Swapping side chains on a minibinder for a DUF1842 protein

The target is a DUF1842 domain-containing protein from Burkholderiaceae.

Target sequence: MAEEVLVPSHIGHFHITGGQINWPPAAGIGPVMPSRTLNVTLHVQPGSSNVTGNGTLSVTYPGKPVQYIRTHFHGTVHVLGYGVGKAFQIFSLQGAPVHPMPGAPFVSHLVIDLKNIWGREGTATYTYEIGGVEPISGVIIKDADVSARWLVKEGIPVLED

Starting minibinder: SDEEVRQVFLALARHGELLEADGGGDRLLRRIPERFADPARALEISERAIAEIDDPDEREHAEAIYRRFRRFHAESQ

The two are predicted to dock like this:
Amino acid sequence: MAEEVLVPSHIGHFHITGGQINWPPAAGIGPVMPSRTLNVTLHVQPGSSNVTGNGTLSVTYPGKPVQYIRTHFHGTVHVLGYGVGKAFQIFSLQGAPVHPMPGAPFVSHLVIDLKNIWGREGTATYTYEIGGVEPISGVIIKDADVSARWLVKEGIPVLED
Amino acid sequence: SDEEVRQVFLALARHGELLEADGGGDRLLRRIPERFADPARALEISERAIAEIDDPDEREHAEAIYRRFRRFHAESQ
């Protein structure tokens, strides 16, 4: 019980939808709330709490093409508690641009809380602040729903429902 | 372990502005105290972790998160 928790390698896909939004209107678009979906693939490195991955935020205003925002995520995963229903797993992630643009700020944070260790359901809260040609400022998505699917490439699933 | 609780709290504090926004992160923050094996101990550890934060803005956010943890724990009793 006192030893390090060995975390086998895991790859998971997180489909993040909904949530409460504080989204500024795009220029020339009236006060409407865009549809948004964040899809993230995370790789948990074995023997550590380190997490890396990639995400795509899809933003759709009515009558406009879908806007895609690509993000490299990095951070840590934490597991606390014992037994069914008392354990939780939190991913604490920061984002970086896939294609950095000099002088263009890019800030992203993503926090995922899974109901069960390596589970399929949870919540997420995330933000984006992006400068440049198509800027996004003040985007905060609160308490979005998470649906996770684990793509276990080591041949061993860590958790079963 | 105490160190895991401290690390979780400090990780959440880094997202303080995100999690403090009106109603932001309530579902996450409300459920975290319910999931600690020893919630009273976790709150104590979190409170001590605040003293380790040098940046005044980060510390203020951490204090706000701590107050929400404490409140949600009390409501879960």

Every structure and binding outcome here is computed, not measured.

Problem: Is H15R+L18V+D26E an upgrade over the incumbent, the best binder so far?

Solution: No, it's a predicted downgrade, and the starting design stays. In the binder's first helix, H15 hydrogen-bonds to the target's S92 and H109, while L18, in the following loop, rests on target T125, Y126 and T127. D26, in the second helix, only grazes the target. The candidate has no reliable pose, and the blame can't be divided among its swaps.

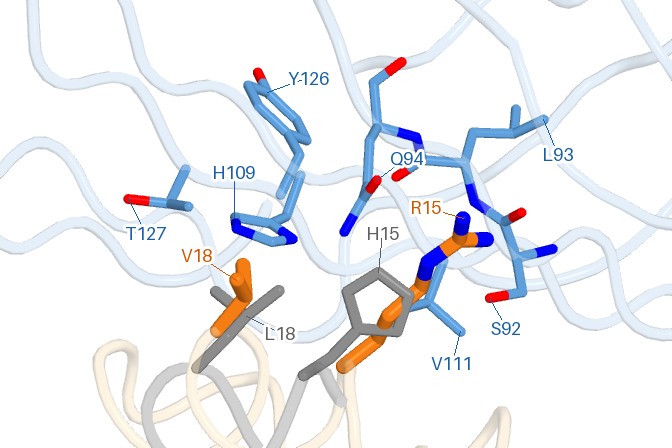
H15R+L18V laid onto the earlier pose near target S92, H109 and T127, with old side chains gray, new ones orange and target residues blue. Dashes in these pictures mark polar contacts in a single prediction; the text goes by what most predictions agree on, which may be fewer bonds.

Problem: What does E17R do to affinity for the target?

Solution: It leaves predicted affinity about where it was, and is not kept. Neither glutamate nor arginine at this loop position holds a steady contact, which probably explains why reversing the charge matters so little.

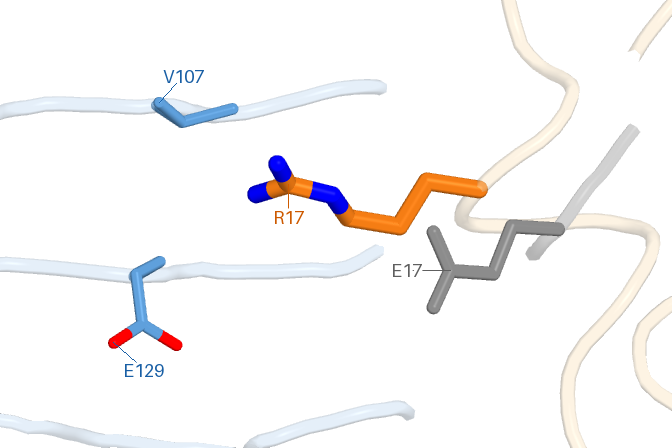
E17R with target V107 and E129.

Problem: Is L12N+L18R something I'd regret ordering?

Solution: Probably; predicted binding gets worse. The binder's L12 brushes target I90 and V111, and L18 covers the strand from T125 to T127. Making both polar may remove useful greasy surface, though the new pose is too uncertain to check.

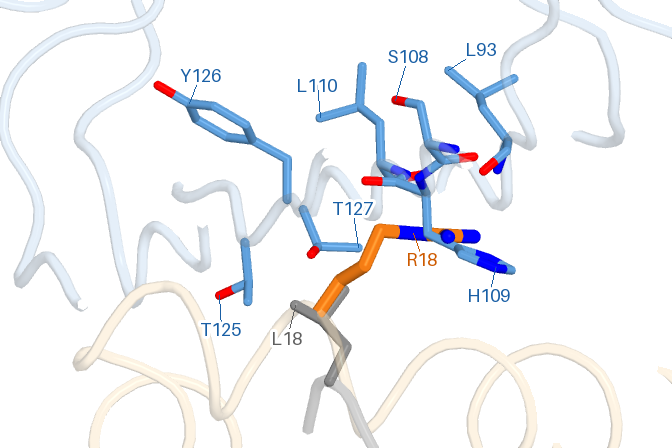
L18R laid onto the earlier pose near target H109, T125 and T127.

Problem: Does E17R+L18I+G25A favour or disfavour binding?

Solution: It disfavours binding in the model, with no dependable placement. Isoleucine changes the shape of the binder's contact with target T125 to T127, and alanine adds a methyl where G25 makes a backbone hydrogen bond to target D143. E17R was neutral alone, so suspicion falls on the other swaps or the combination.

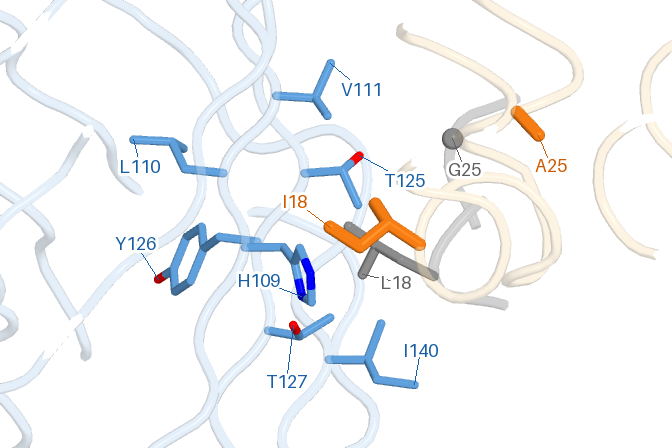
L18I+G25A with target H109, T125, T127 and I140.

Problem: Does E4I+G23R improve on the incumbent?

Solution: No, it's a predicted step down. E4, early in the first helix, leans on target L80, and the loop residue G23 skims target K142 and D143. Isoleucine beside leucine and arginine near aspartate both sound reasonable, but no trustworthy pose emerges to show either pairing.

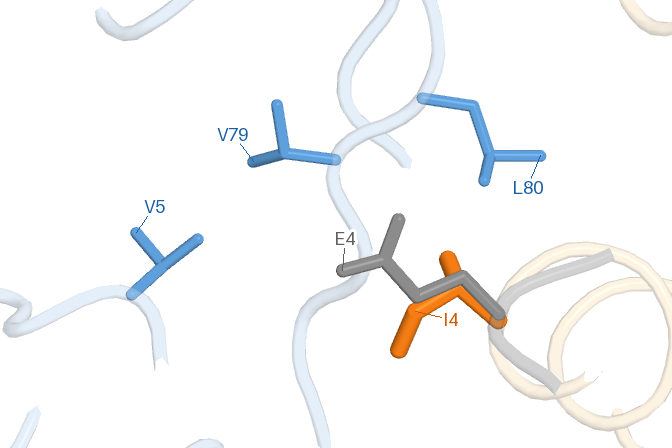
E4I laid onto the earlier pose near target V79 and L80.

Problem: How does V8T+R27Y affect affinity?

Solution: It reduces predicted affinity. The binder's V8 sits against target H78 and L80, and R27, in the second helix, forms a salt bridge with target D145. Threonine makes the first contact more polar and tyrosine removes the charge from the second. Either could hurt, and the binding mode is left unresolved.

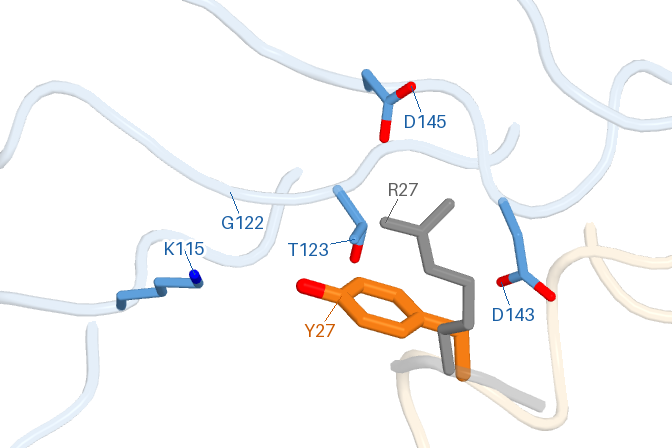
R27Y laid onto the earlier pose near target T123, D143 and D145.

Problem: Would I regret ordering E4K+H15Q?

Solution: No, it improves predicted binding and becomes the incumbent. The binder's Q15 keeps histidine's hydrogen bonds to target S92 and H109 and adds one to the backbone of L93. A flexible amide that both donates and accepts hydrogen bonds seems well suited to this polar spot. K4 gives up the contact with target L80, while the binder's L18 gains target V111 and R35 reaches the backbone of target K86. Q15 is the tempting explanation, but it isn't tested alone.

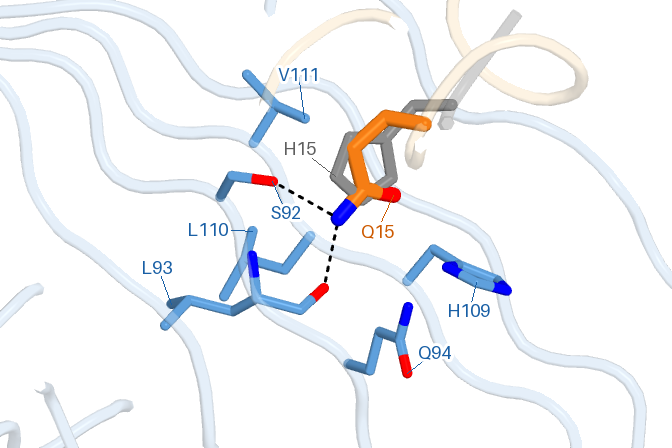
H15Q with target S92, L93, H109 and V111.

Problem: Does G23A help or hinder binding?

Solution: It strongly hinders predicted binding, and the model can no longer place the binder with confidence. G23 has only a glancing contact with target K142, too little to explain this. The loop may need a backbone conformation that glycine adopts easily, which would also fit the loss with G23R.

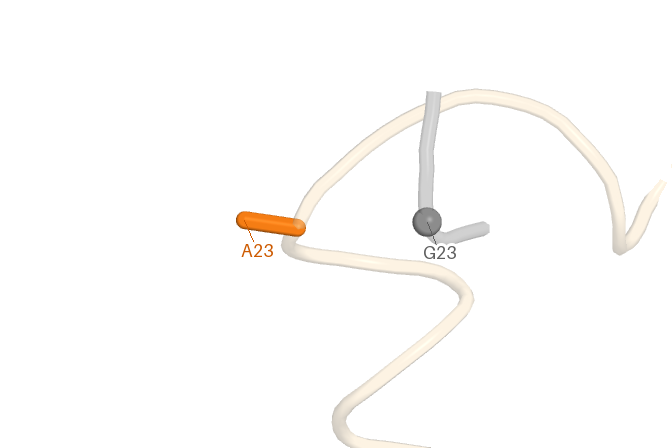
G23A, with no target residue close enough to draw.

Problem: Is A11V+A21L+R27F an upgrade?

Solution: No, it's a large predicted downgrade. In the first helix, A11 nestles against target H78 and hydrogen-bonds through its backbone to S92. The binder's A21 touches target I140, and R27 lies against D143. Enlarging the alanines may crowd the interface, and phenylalanine is a poor partner for aspartate, but no firm pose confirms either idea.

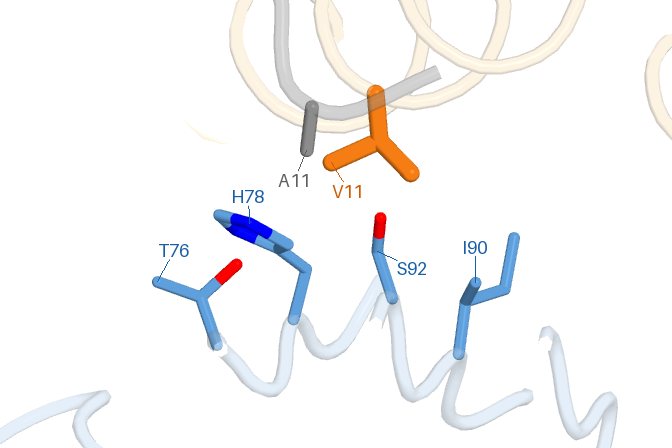
A11V with target T76, H78, I90 and S92.

Problem: What happens to affinity with Q15V+L18N?

Solution: Predicted affinity falls sharply, and the docking becomes uncertain. Valine cannot make Q15's side-chain hydrogen bonds. Asparagine puts a polar group where L18 spreads across target H109, V111, T125 to T127 and I140. Both sites plausibly get the opposite of the chemistry they prefer.

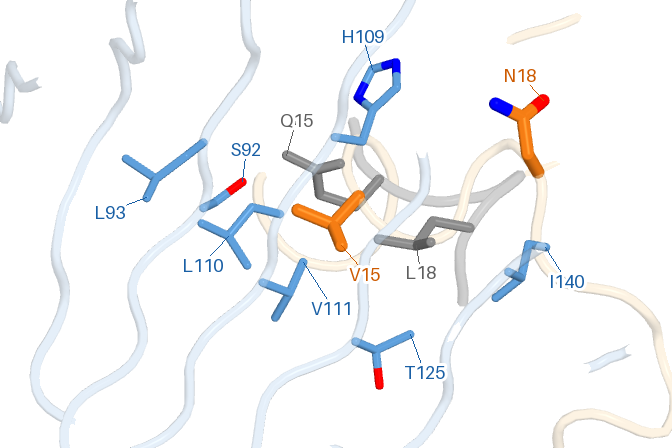
Q15V+L18N laid onto the earlier pose near target S92, H109 and T125.

Problem: Is A11E+L18V an order I'd regret?

Solution: Probably; predicted binding gets much worse. Glutamate brings bulk and charge to A11's close contact with target H78, while valine shortens the binder's broadly packed L18. With no credible pose, crowding at one site and lost packing at the other are both possible.

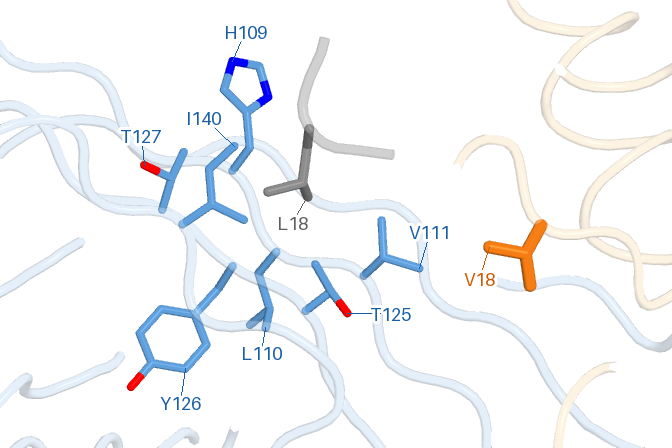
L18V laid onto the earlier pose near target H109, T125 and T127.

Problem: Does V8L+L18I+G25A work for or against binding?

Solution: It favours predicted binding, and all three swaps carry forward. The longer L8 keeps target H78 and L80 and also reaches I90, though the binder's I32 loses L80. I18 has a narrower footprint than leucine, on target H109, T125 and T127, and A25 just grazes T125, as glycine did. L18I and G25A appeared in an earlier loser, so their effect seems to depend on their company, here L8, K4 and Q15, without R17.

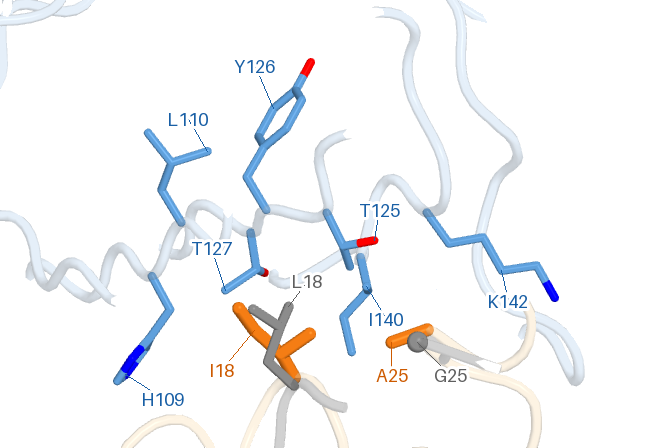
L18I+G25A with target H109, T125, T127 and K142.

Problem: Does A11L+L28I+I32M beat the incumbent?

Solution: No, it's a steep predicted downgrade with no settled pose. In the second helix, L28 lies against target D113 and I32 against I90. The replacements stay hydrophobic, so shape is the likelier trouble. Every enlargement of the binder's A11 has now come in a losing candidate, though never by itself.

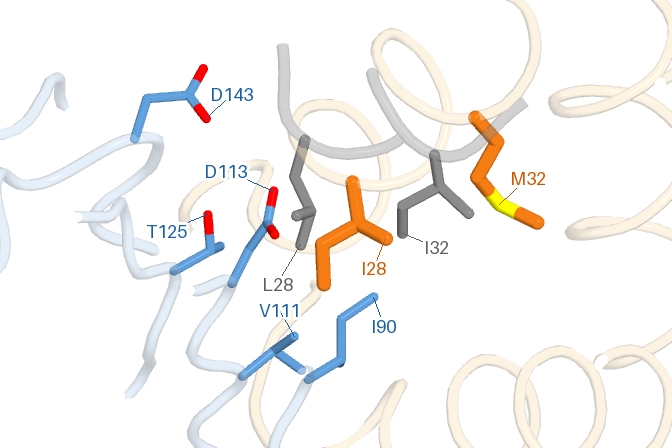
L28I+I32M laid onto the earlier pose near target I90, V111 and D113.

Problem: What does I18V do to affinity?

Solution: It greatly reduces predicted affinity. The binder's I18 contacts target H109, T125 and T127, whereas valine keeps only T127 and the pose shifts. Just one carbon is gone, suggesting that this position needs enough reach to span neighbouring target strands. Both earlier candidates with V18 also lost.

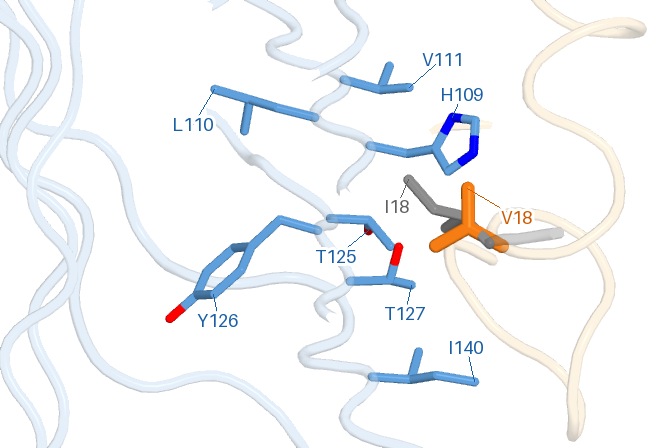
I18V with target H109, T125 and T127.

Problem: Would ordering D26E+P33F be a cause for regret?

Solution: No, predicted binding improves, and this is the new incumbent. Neither position, both in the second helix, holds a steady target contact before or after, but the binder's R27 gains a salt bridge with target D143. Glutamate and phenylalanine generally suit helices better than aspartate and proline, so the pair may act indirectly by steadying this one.

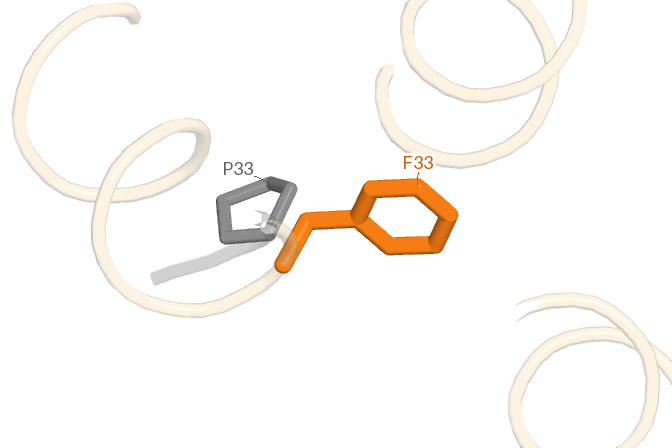
P33F, with no target residue close enough to draw.

Problem: Is L28N favourable or unfavourable for binding?

Solution: It is predicted to be very unfavourable. The binder's L28 packs against target V111 and D113. Asparagine trades that for a hydrogen bond to T123, and the binder's R31 loses its salt bridge with D113. The new bond apparently cannot repay the lost packing and charge pairing.

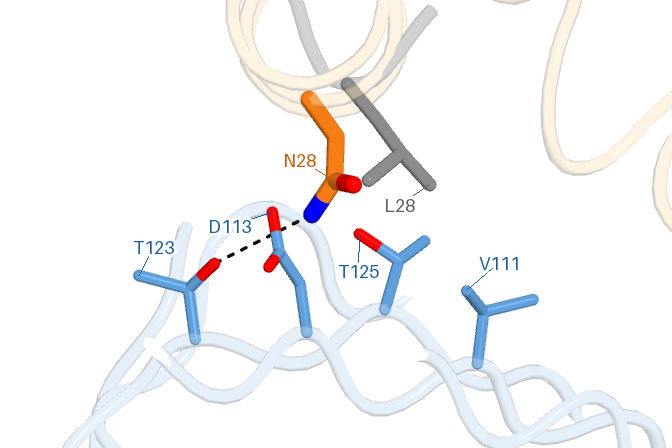
L28N with target V111, D113 and T123.

Problem: Is E58L a step up from the incumbent?

Solution: Yes, it's a predicted upgrade, and it is kept. Position 58, in the binder's fourth helix, has no lasting target contact with either side chain. The binder's R14 gains a backbone hydrogen bond to target Q94, but the contacts don't explain how the swap brings this about.

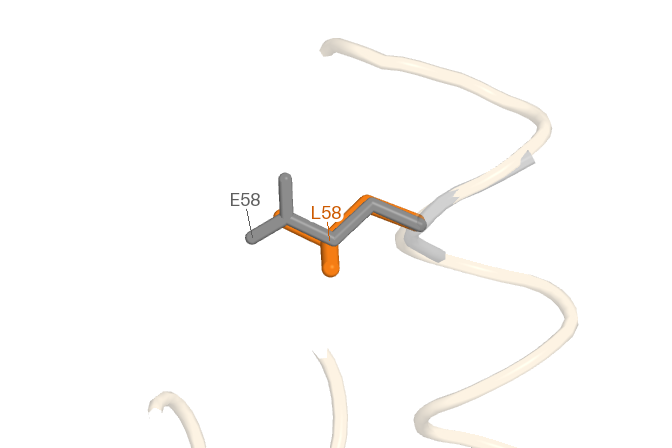
E58L, with no target residue close enough to draw.

Problem: Where does E17V+G24E take affinity?

Solution: It lowers predicted affinity, so the incumbent stands. Both swaps turn faint contacts into real ones, with V17 against target H109 and E24 against K142, and the binder's I18 picks up target V111 and Y126. However, the binder's R14 and R27 lose their hydrogen bonds to target Q94 and Q20. Those losses may outweigh the extra packing.

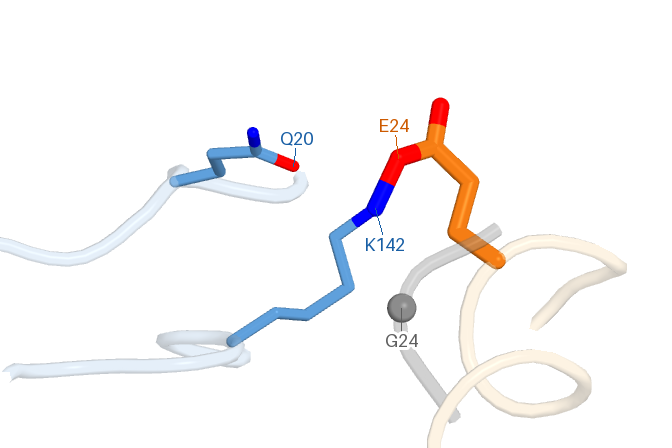
G24E with target Q20 and K142, the old binder laid onto the new pose.

The best design overall is the E58L candidate, which carries E4K+V8L+H15Q+L18I+G25A+D26E+P33F+E58L. It has a confidently modelled interface and is predicted to bind far better than the start.

Final minibinder: SDEKVRQLFLALARQGEILEADGGAERLLRRIFERFADPARALEISERAIAEIDDPDLREHAEAIYRRFRRFHAESQ

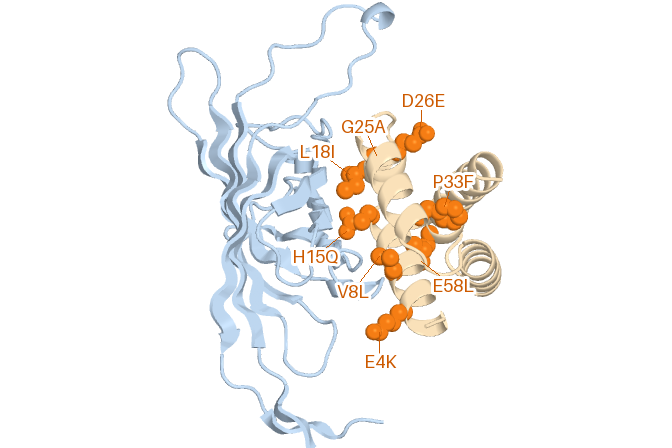
The final complex, target pale blue and binder pale orange, with side chains that differ from the start as orange spheres.

So what does this target want? The predictions favour hydrophobic packing across its strands, supported by well-placed polar contacts. In the binder's first helix, that means leucine at 8 over target H78, L80 and I90, a small alanine at 11, and glutamine at 15 bonding to target S92, L93 and H109, although these preferences come from combined swaps. Position 18 needs a hydrophobic side chain the size of isoleucine or leucine to cover target H109, T125 and T127.

In the second helix, the predictions favour leucine at 28 against target V111 and D113, with arginines at 27 and 31 pairing with target D143 and D113. The binder's I32, R35 and F36 extend the packing to target I90, F88 and L80. Swaps away from the interface, at 26 and 33 together and at 58, can also help.

The clearest things to avoid, each a large predicted loss alone, are alanine for glycine at 23, valine at 18 and asparagine at 28. Bulk at 11, polar residues at 18 and aromatics at 27 also look risky, though they lose only alongside other swaps.